A minibinder against a probable bacterial acetyltransferase

The target is a probable acetyltransferase from bacteria, with this sequence: MKANRPMPNIPPFLVPNRIESPRLVLRTFRPDDWPSLHEHYSDAESTRFTFRRALSEGDSWYAMANMVGHWHLRGYGPYAVEEKATGNVLGTVGLWYPKDWPEPEIKWALTRRYWGKGYASEAARAVQAMAKEHLPDVSLISFIHAENAASIALALAVGATFEKEMPFRGATWHIYRHPR

The starting minibinder is: SNFDYKGEFDALAERFSELLADFLKSKANGENGGKLTTPARMNFEAMFRIFTLMKEDIEEELEEGDPEDEEELKEIVAELEIYLKIIKIVLKN

Modelled complex:
């Protein structure tokens, strides 16, 4: 009997699994986060420039599983964004670099009822600060559909600057570079 | 509305001021023949679109309701109108 079979060499996390801002806790996902994320993914307006359709519960669960997997494959990933005052999960903000992305990015996806309260910018700035400390050699972008005005506004508001555009998935996408 | 227009406007206005200052310095130094670079042009075009949408949203809020922050919202609209005029001038370069 083999009592000690080697596990695959999975890199440890390169960044904290929990960071805080004045109103928010950004943390790795828990199994019971998926219904809160489904509120975002099932809203066709919120997914207009990503999935381009409302997601089923099953697809929402897979979307969360993909982000959990990203943490294990890259050593960093998106965070669940939890509001301190309520314990509510508002959506996700964090680092995202799937194989077909041009560079690692800060991504954000908050549920629509939480928009316009400065939560996304607060979370994005917390991620910028965390990445400066823990990933000092990594330059971060935000990779944004050219028609996604709300995401472009957020990128500009947190100090990112347009760098270039490129074709992606049949559309024009913009690269905004975050300050180092 | 629960939307924090003041906070959103202040953040974007600060970024606009930085972009404008960078362009005016570049122009004074004769860089790029006094013209906008393509990246700078794209940033000003994005700011123009964003400020236009923000102004429309605020004007709709002012028209539809009795917002608690009516005076503040009117001040933001006035500043947006100034910024939009400045961007039109900048984009002619």
């Amino acid at each position: 009997m083999k009592a000690n079979r080697p596990m695959p060499n999975i890199p440890p996390f390169l960044v904290p699994n929990r960071i805080e801002s004045p109103r928010l806790v950004l943390r790795t996902f828990r199994p019971d986060d998926w219904p809160s994320l489904h509120e975002h993914y099932s809203d066709a307006e919120s997914t207009r420039f990503t999935f381009r359709r409302a997601l089923s519960e099953g697809d929402s669960w897979y979307a969360m599983a993909n982000m959990v997997g990203h943490w294990h494959l890259r050593g960093y990933g998106p965070y669940a964004v939890e509001e301190k005052a309520t314990g509510n999960v508002l959506g996700t903000v964090g680092l995202w670099y799937p194989k077909d992305w041009p560079e690692p990015e800060i991504k954000w996806a908050l549920t629509r009822r939480y928009w316009g309260k400065g939560y996304a910018s607060e979370a994005a700035r917390a991620v910028q600060a965390m990445a400066k400390e823990h990933l000092p050699d990594v330059s971060l972008i935000s990779f944004i559909h050219a028609e996604n005005a709300a995401s472009i506004a957020l990128a500009l508001a947190v100090g990112a600057t347009f760098e270039k555009e490129m074709p992606f998935r049949g559309a024009t996408w913009h690269i905004y570079r975050h300050p180092r | 509305s629960n939307f924090d227009y003041k906070g959103e406007f202040d953040a974007l206005a600060e970024r606009f001021s930085e972009l404008l200052a960078d362009f005016l310095k570049s122009k004074a130094n004769g860089e790029n023949g006094g013209k906008l670079t393509t990246p700078a042009r794209m940033n000003f075009e994005a700011m123009f679109r964003i400020f236009t949408l923000m102004k429309e949203d605020i004007e709709e809020e002012l028209e539809e309701g009795d917002p608690e922050d009516e005076e503040e919202l009117k001040e933001i609209v006035a500043e947006l109108e100034i910024y939009l005029k400045i961007i039109k001038i900048v984009l002619k370069n």

All structures and binding outcomes described here are computed predictions, and none has been measured.

The first variant is L12A, in helix 1 of the binder, where Leu12 rests against the target's helical residues Ala153 and Ala157. It is predicted to be severely damaging, and the starting design remains the incumbent. No reliable binding pose emerges. A surface made of alanines probably needs the binder to supply the nonpolar bulk, and a methyl group cannot reach far enough.

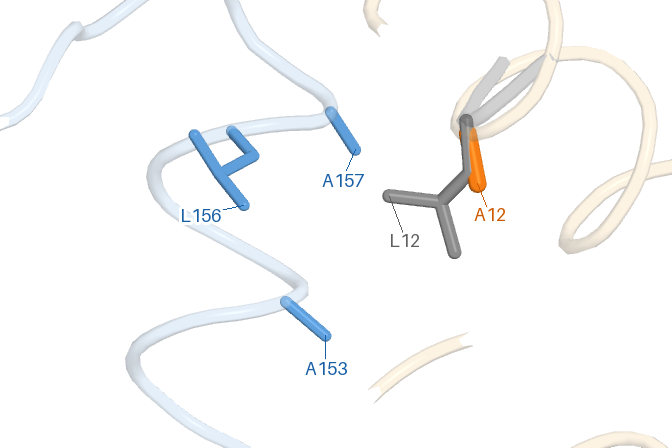
L12A laid onto the starting pose, with the old side chain gray, the new one orange, and target Ala153, Leu156 and Ala157 blue. The close-ups each come from a single predicted structure, whose polar contacts are dashed; the text goes by what most predictions agree on, which may be fewer bonds.

L12R replaces the same leucine, over the same target alanines, with a long, charged side chain. This too is predicted to be severely damaging, and the binder again cannot be placed with confidence. Length alone evidently does not suffice, presumably because burying a guanidinium group against methyl groups is costly.

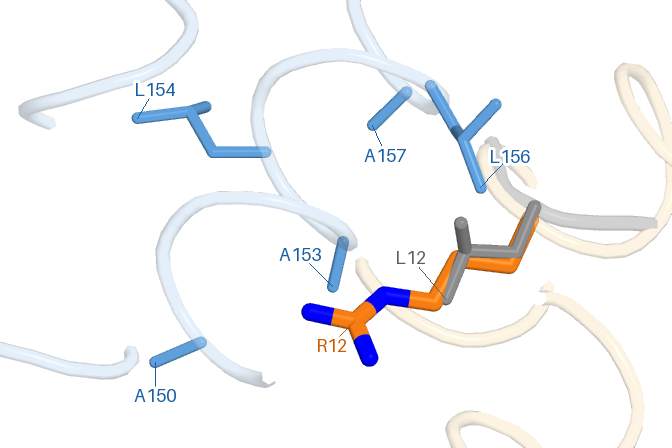
L12R laid onto the starting pose, beside target Ala150, Ala153, Leu154, Leu156 and Ala157.

E45K reverses a charge in binder helix 2, where Glu45 has no persistent contact with the target. The mutation is predicted to be advantageous, and this variant becomes the incumbent. Lys45 finds no lasting partner either, and binder Arg15 loses its hydrogen bond to target Thr161, so the contacts do not explain the gain.

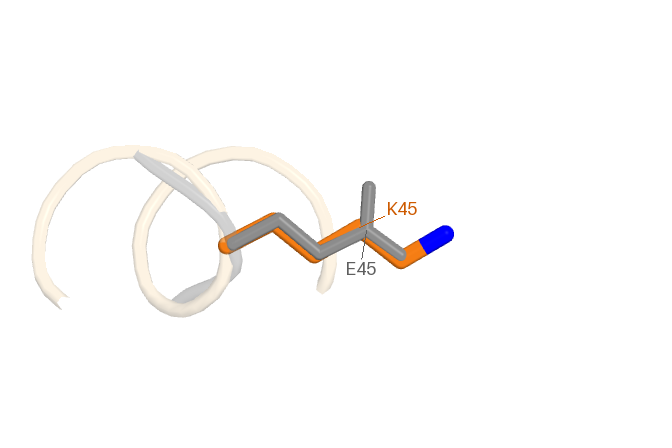
E45K, with no target residue near enough to be drawn.

On that background, R15F alters helix 1, where Arg15 hydrogen-bonds to the backbone of target Leu156 and Ala160 and lies against Leu156 and Gly159. The change is predicted to be damaging and is not kept. The ring meets target Leu156 and Thr161, while binder Ala11 and Leu12 pick up contacts with target Ala157 and Leu156, respectively. The added packing apparently cannot repay the lost hydrogen bonds.

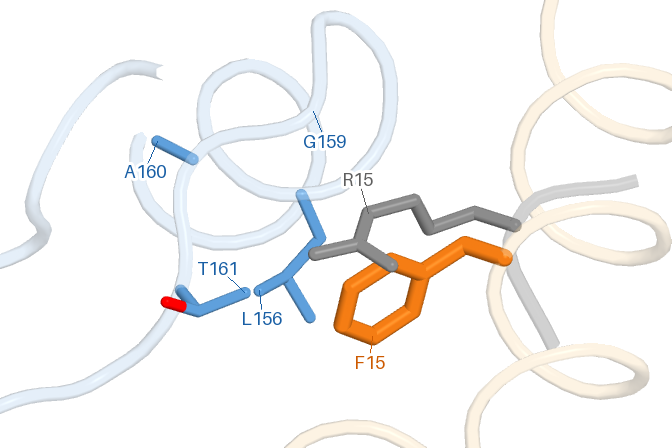
R15F with target Leu156, Gly159, Ala160 and Thr161.

One helical turn further on, L19F enlarges a leucine that makes no consistent contact with the target. It is predicted to be strongly advantageous, making E45K/L19F the incumbent. Phe19 reaches target Leu156 and Thr161. Binder Ala11 also gains contact with target Ala157, binder Leu12 meets target Leu156, and binder Arg15 recovers its hydrogen bond to target Thr161. The ring probably fills a space that leucine cannot span and helps seat the whole helix.

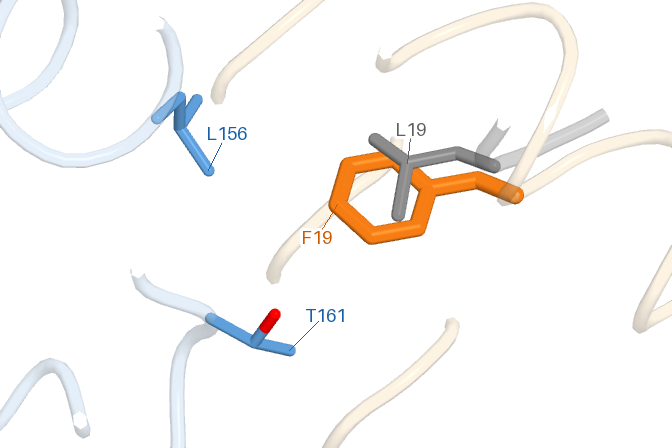
L19F with target Leu156 and Thr161.

R15V puts a short, branched side chain in place of the arginine, which now hydrogen-bonds to target Thr161 as well as the backbone of Leu156 and Ala160. The predicted effect is severely damaging. Val15 touches only target Leu156. Binder Phe3 gains contact with target Trp115, but binder Ala11 and Leu12 lose target Ala157 and Leu156, respectively. Without the arginine's hydrogen bonds, helix 1 seems to sit less snugly.

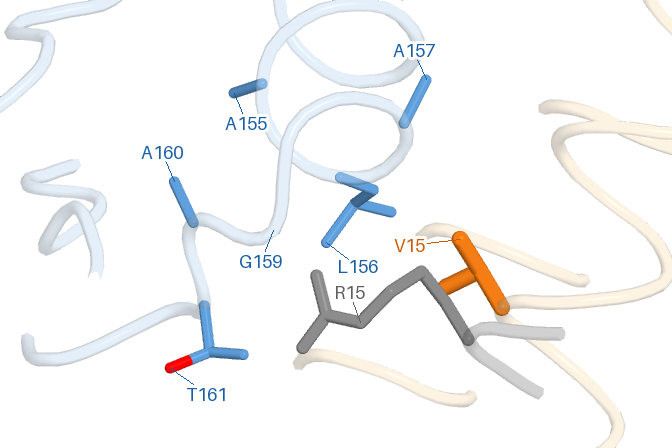
R15V with nearby target residues, including Leu156, Gly159, Ala160 and Thr161.

P67D falls in a binder loop, at a proline with no stable target contact. It is predicted to be tolerated, with essentially no change, so the incumbent stands. The aspartate does not engage the target either, which probably explains why the added charge and backbone freedom matter little.

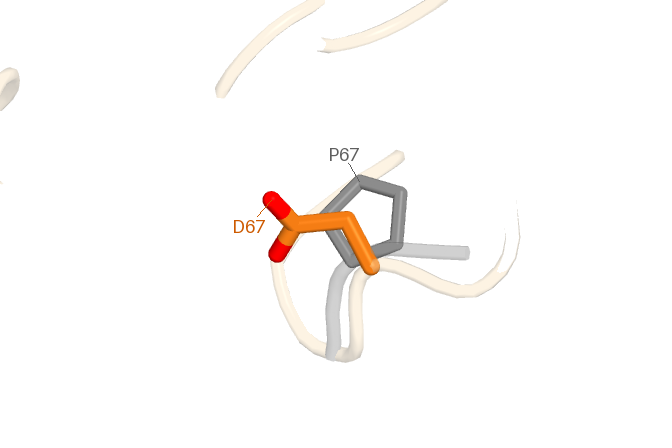
P67D, with no target residue within drawing range.

In helix 2, I50P replaces an isoleucine that sits against target Ile152 and Ala153. This variant is predicted to be severely damaging. Pro50 touches target Ala149 and Ala153 but no longer Ile152. Among other shifts, packing is lost between binder Leu12 and target Leu156, binder Phe19 and target Thr161, and binder Arg49 and target Glu147. Proline removes bulk and lacks the amide hydrogen a helix needs, so lost packing and a distorted helix may both contribute.

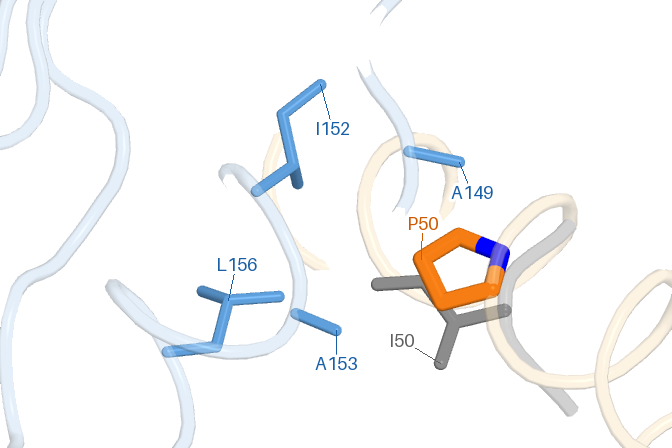
I50P with target Ala149, Ile152, Ala153 and Leu156.

A11Q lengthens a helix 1 residue that touches target Ala157. The mutation is predicted to be tolerated, about level with the incumbent, and is not carried forward. Gln11 keeps that contact and hydrogen-bonds to target Arg125, while binder Phe3 gains target Trp115 and binder Phe19 loses target Thr161. These changes may cancel, or the new bond may be worth little in competition with water.

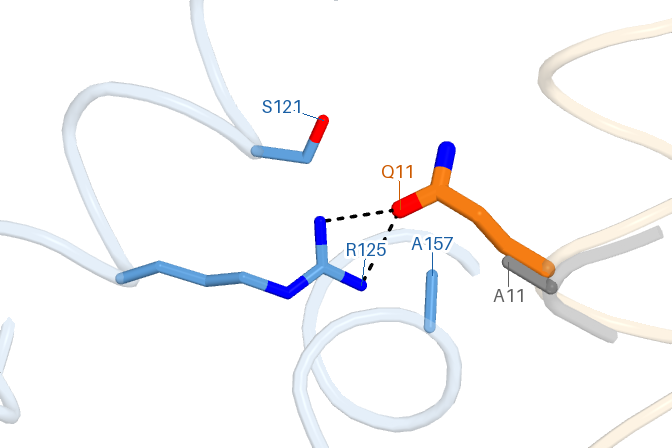
A11Q with target Ser121, Arg125 and Ala157.

A46Q makes the same substitution in helix 2, where Ala46 only grazes target Ile152, Leu156 and Tyr176. It is predicted to be tolerated, without real gain. Gln46 settles against target Ile152, and binder Arg49 adds a contact with target Ala149. There appears to be room for a larger residue, though a polar amide may gain little beside an isoleucine.

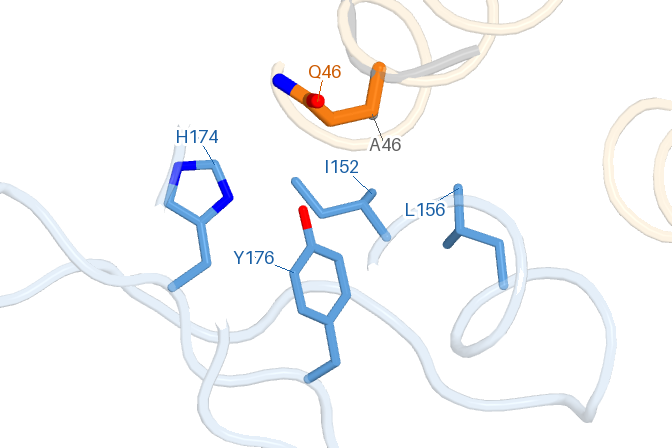
A46Q with target Ile152, Leu156, His174 and Tyr176.

Earlier in helix 2, P39K replaces a proline that brushes Phe162 and Glu163 on a target strand. The prediction is that it is tolerated, leaving the incumbent in place. Lys39 lies against target Glu163, but no salt bridge is seen despite the opposite charges. Such a flexible contact probably adds little.

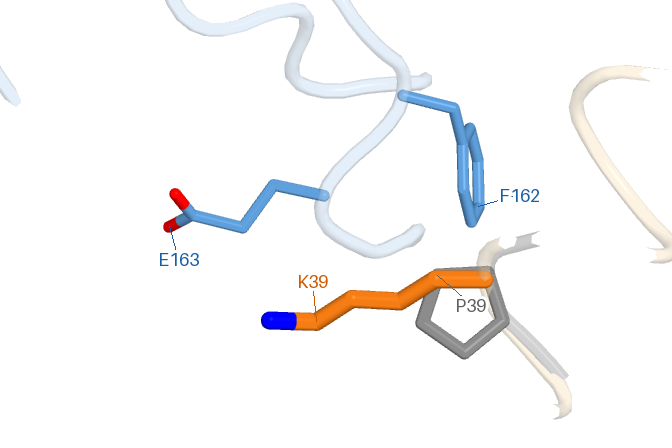
P39K with target Phe162 and Glu163.

S17D introduces an acid into helix 1 at a serine with no sustained target contact. This is predicted to be tolerated, with no appreciable difference, and is not retained. Asp17 likewise stays out of the interface. Binder Leu12 loses its contact with target Leu156, which suggests that this particular contact is dispensable.

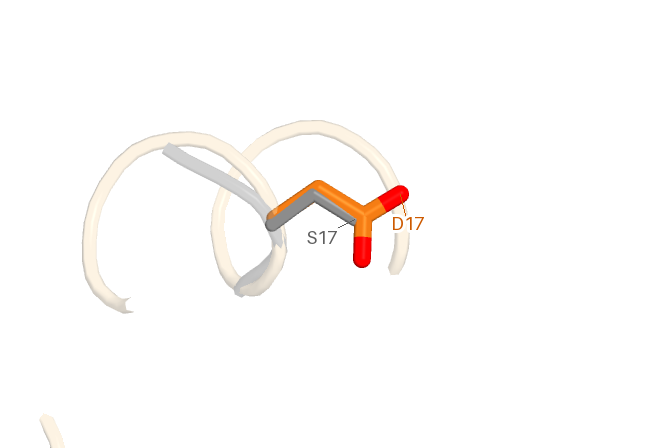
S17D, with no target residue close enough to appear.

F3Y adds a hydroxyl to the ring of Phe3, which lies in the binder's N-terminal loop against Gly116 of a target loop. The variant is predicted to be tolerated, on a par with the incumbent. Tyr3 keeps the same contact, and its hydroxyl seems to find no partner on the target.

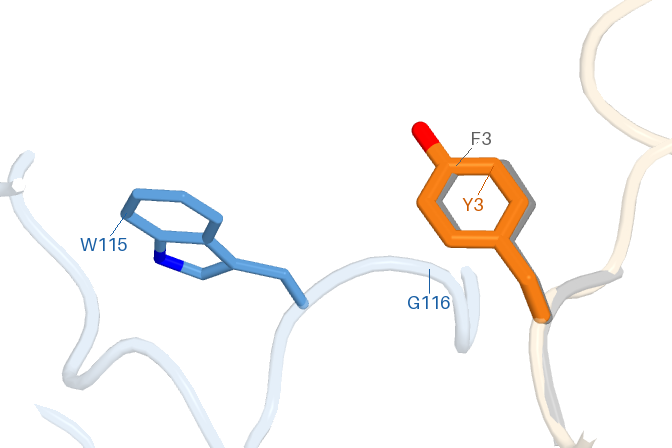
F3Y with target Trp115 and Gly116.

R15L substitutes leucine for the arginine that hydrogen-bonds to target Leu156, Ala160 and Thr161. It is predicted to be severely damaging, and no trustworthy pose results. Because leucine suits a helix well, the likely cause is the loss of arginine's reach and hydrogen-bond donors, which phenylalanine and valine also fail to replace.

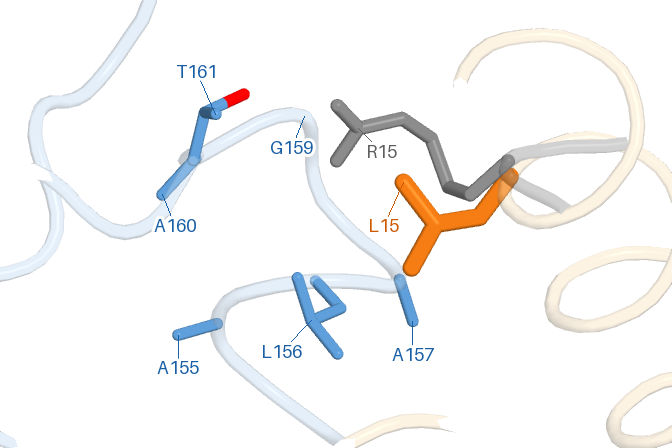
R15L laid onto the incumbent's pose, near target Leu156, Gly159, Ala160 and Thr161.

F3Q exchanges the ring resting on target Gly116 for a flexible polar side chain. The exchange is predicted to be tolerated, and the incumbent is unchanged. Gln3 only skims that glycine, while binder Arg49 gains contact with target Ala149. Together with the tyrosine result, this suggests that the side chain at binder position 3 contributes little.

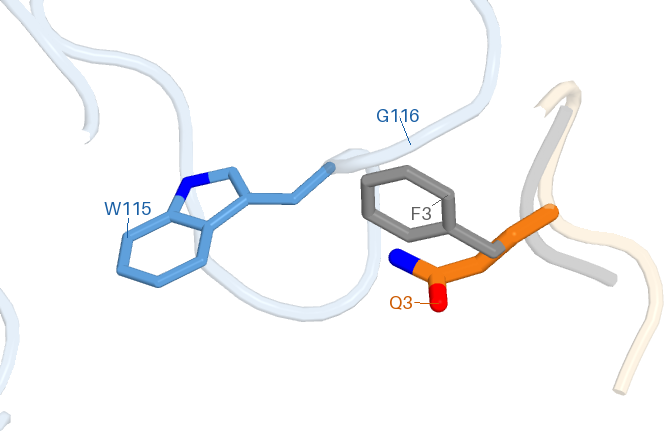
F3Q with target Trp115 and Gly116.

L12N places a polar residue of similar size where Leu12 now covers target Ala153, Leu156 and Ala157. The mutation is predicted to be severely damaging. Asn12 scarcely reaches target Ala153, and binder Ala11 loses target Ala157. An amide probably gives up its water for little return on this surface. Read alongside alanine and arginine, it implies that the position needs both bulk and nonpolar character.

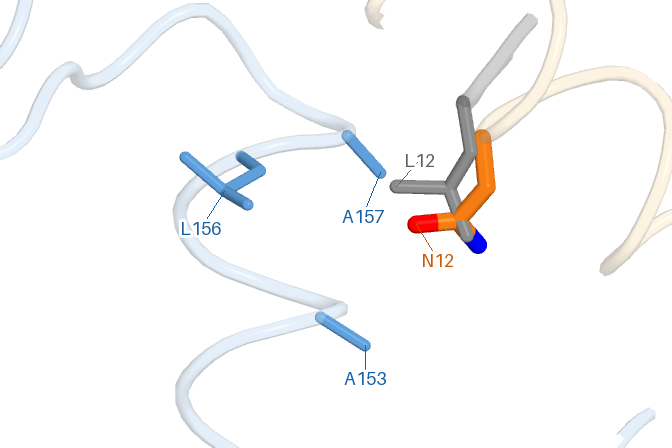
L12N with target Ala153, Leu156 and Ala157.

R49V shortens a helix 2 arginine that lies along Glu147 in a target loop and hydrogen-bonds to its backbone. This is predicted to be damaging and is not kept. Val49 makes only glancing contact with target Ala149. The likely cost is the lost link to the loop, perhaps compounded by valine's weaker preference for helices.

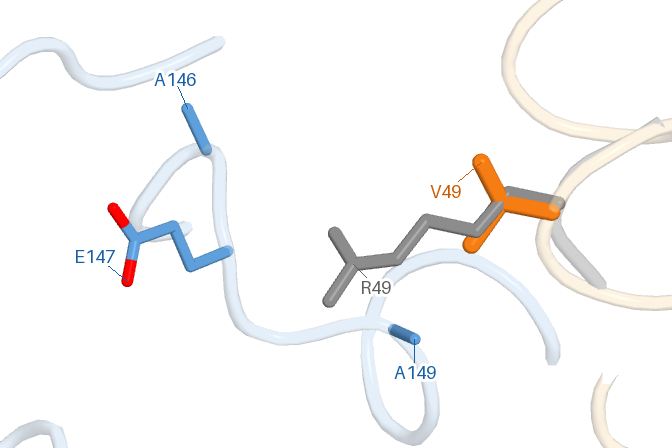
R49V with target Ala146, Glu147 and Ala149.

The best design of the series is E45K/L19F, which has a confidently modelled interface and is predicted to bind far better than the starting design. Its sequence is: SNFDYKGEFDALAERFSEFLADFLKSKANGENGGKLTTPARMNFKAMFRIFTLMKEDIEEELEEGDPEDEEELKEIVAELEIYLKIIKIVLKN

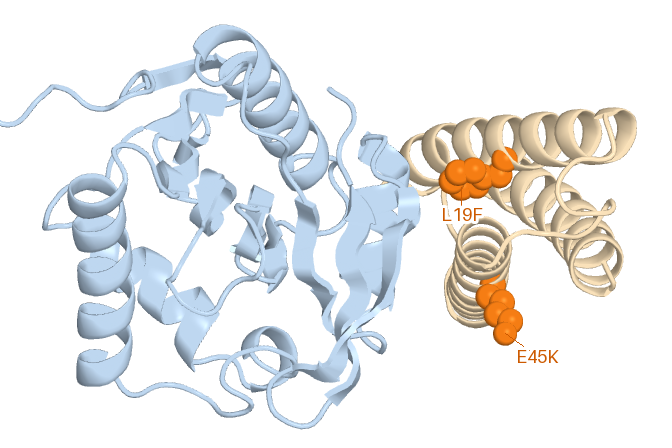
The whole final complex, with the target pale blue, the binder pale orange, and the E45K/L19F side chains as orange spheres.

The predictions favor a binder whose helices cover the target's nonpolar patch of Ile152, Ala153, Leu156 and Ala157. On the binder, this means a substantial hydrophobic residue such as leucine at position 12 and phenylalanine at 19 to reach target Leu156 and Thr161. Isoleucine is favored at 50, though it is compared only with proline. Around this patch, the predictions favor arginines that hydrogen-bond to the target's backbone, above all binder Arg15 to target Leu156 and Ala160, and also binder Arg49 to target Glu147. Lysine is preferred to glutamate at binder position 45, for no reason visible in the contacts.

The modelled interface also includes binder Met47 against target Leu156, binder Met42 and Asn43 at target Phe162, and a backbone hydrogen bond between binder Asp4 and target Gly116, but no variant tests these. Binder positions 3, 11, 17, 39, 46 and 67 accept the mutations tried without benefit, even where a new contact forms. What the predictions advise against is a small, polar or charged residue at 12, a nonpolar replacement for arginine at 15 or 49, and proline in the helix at 50.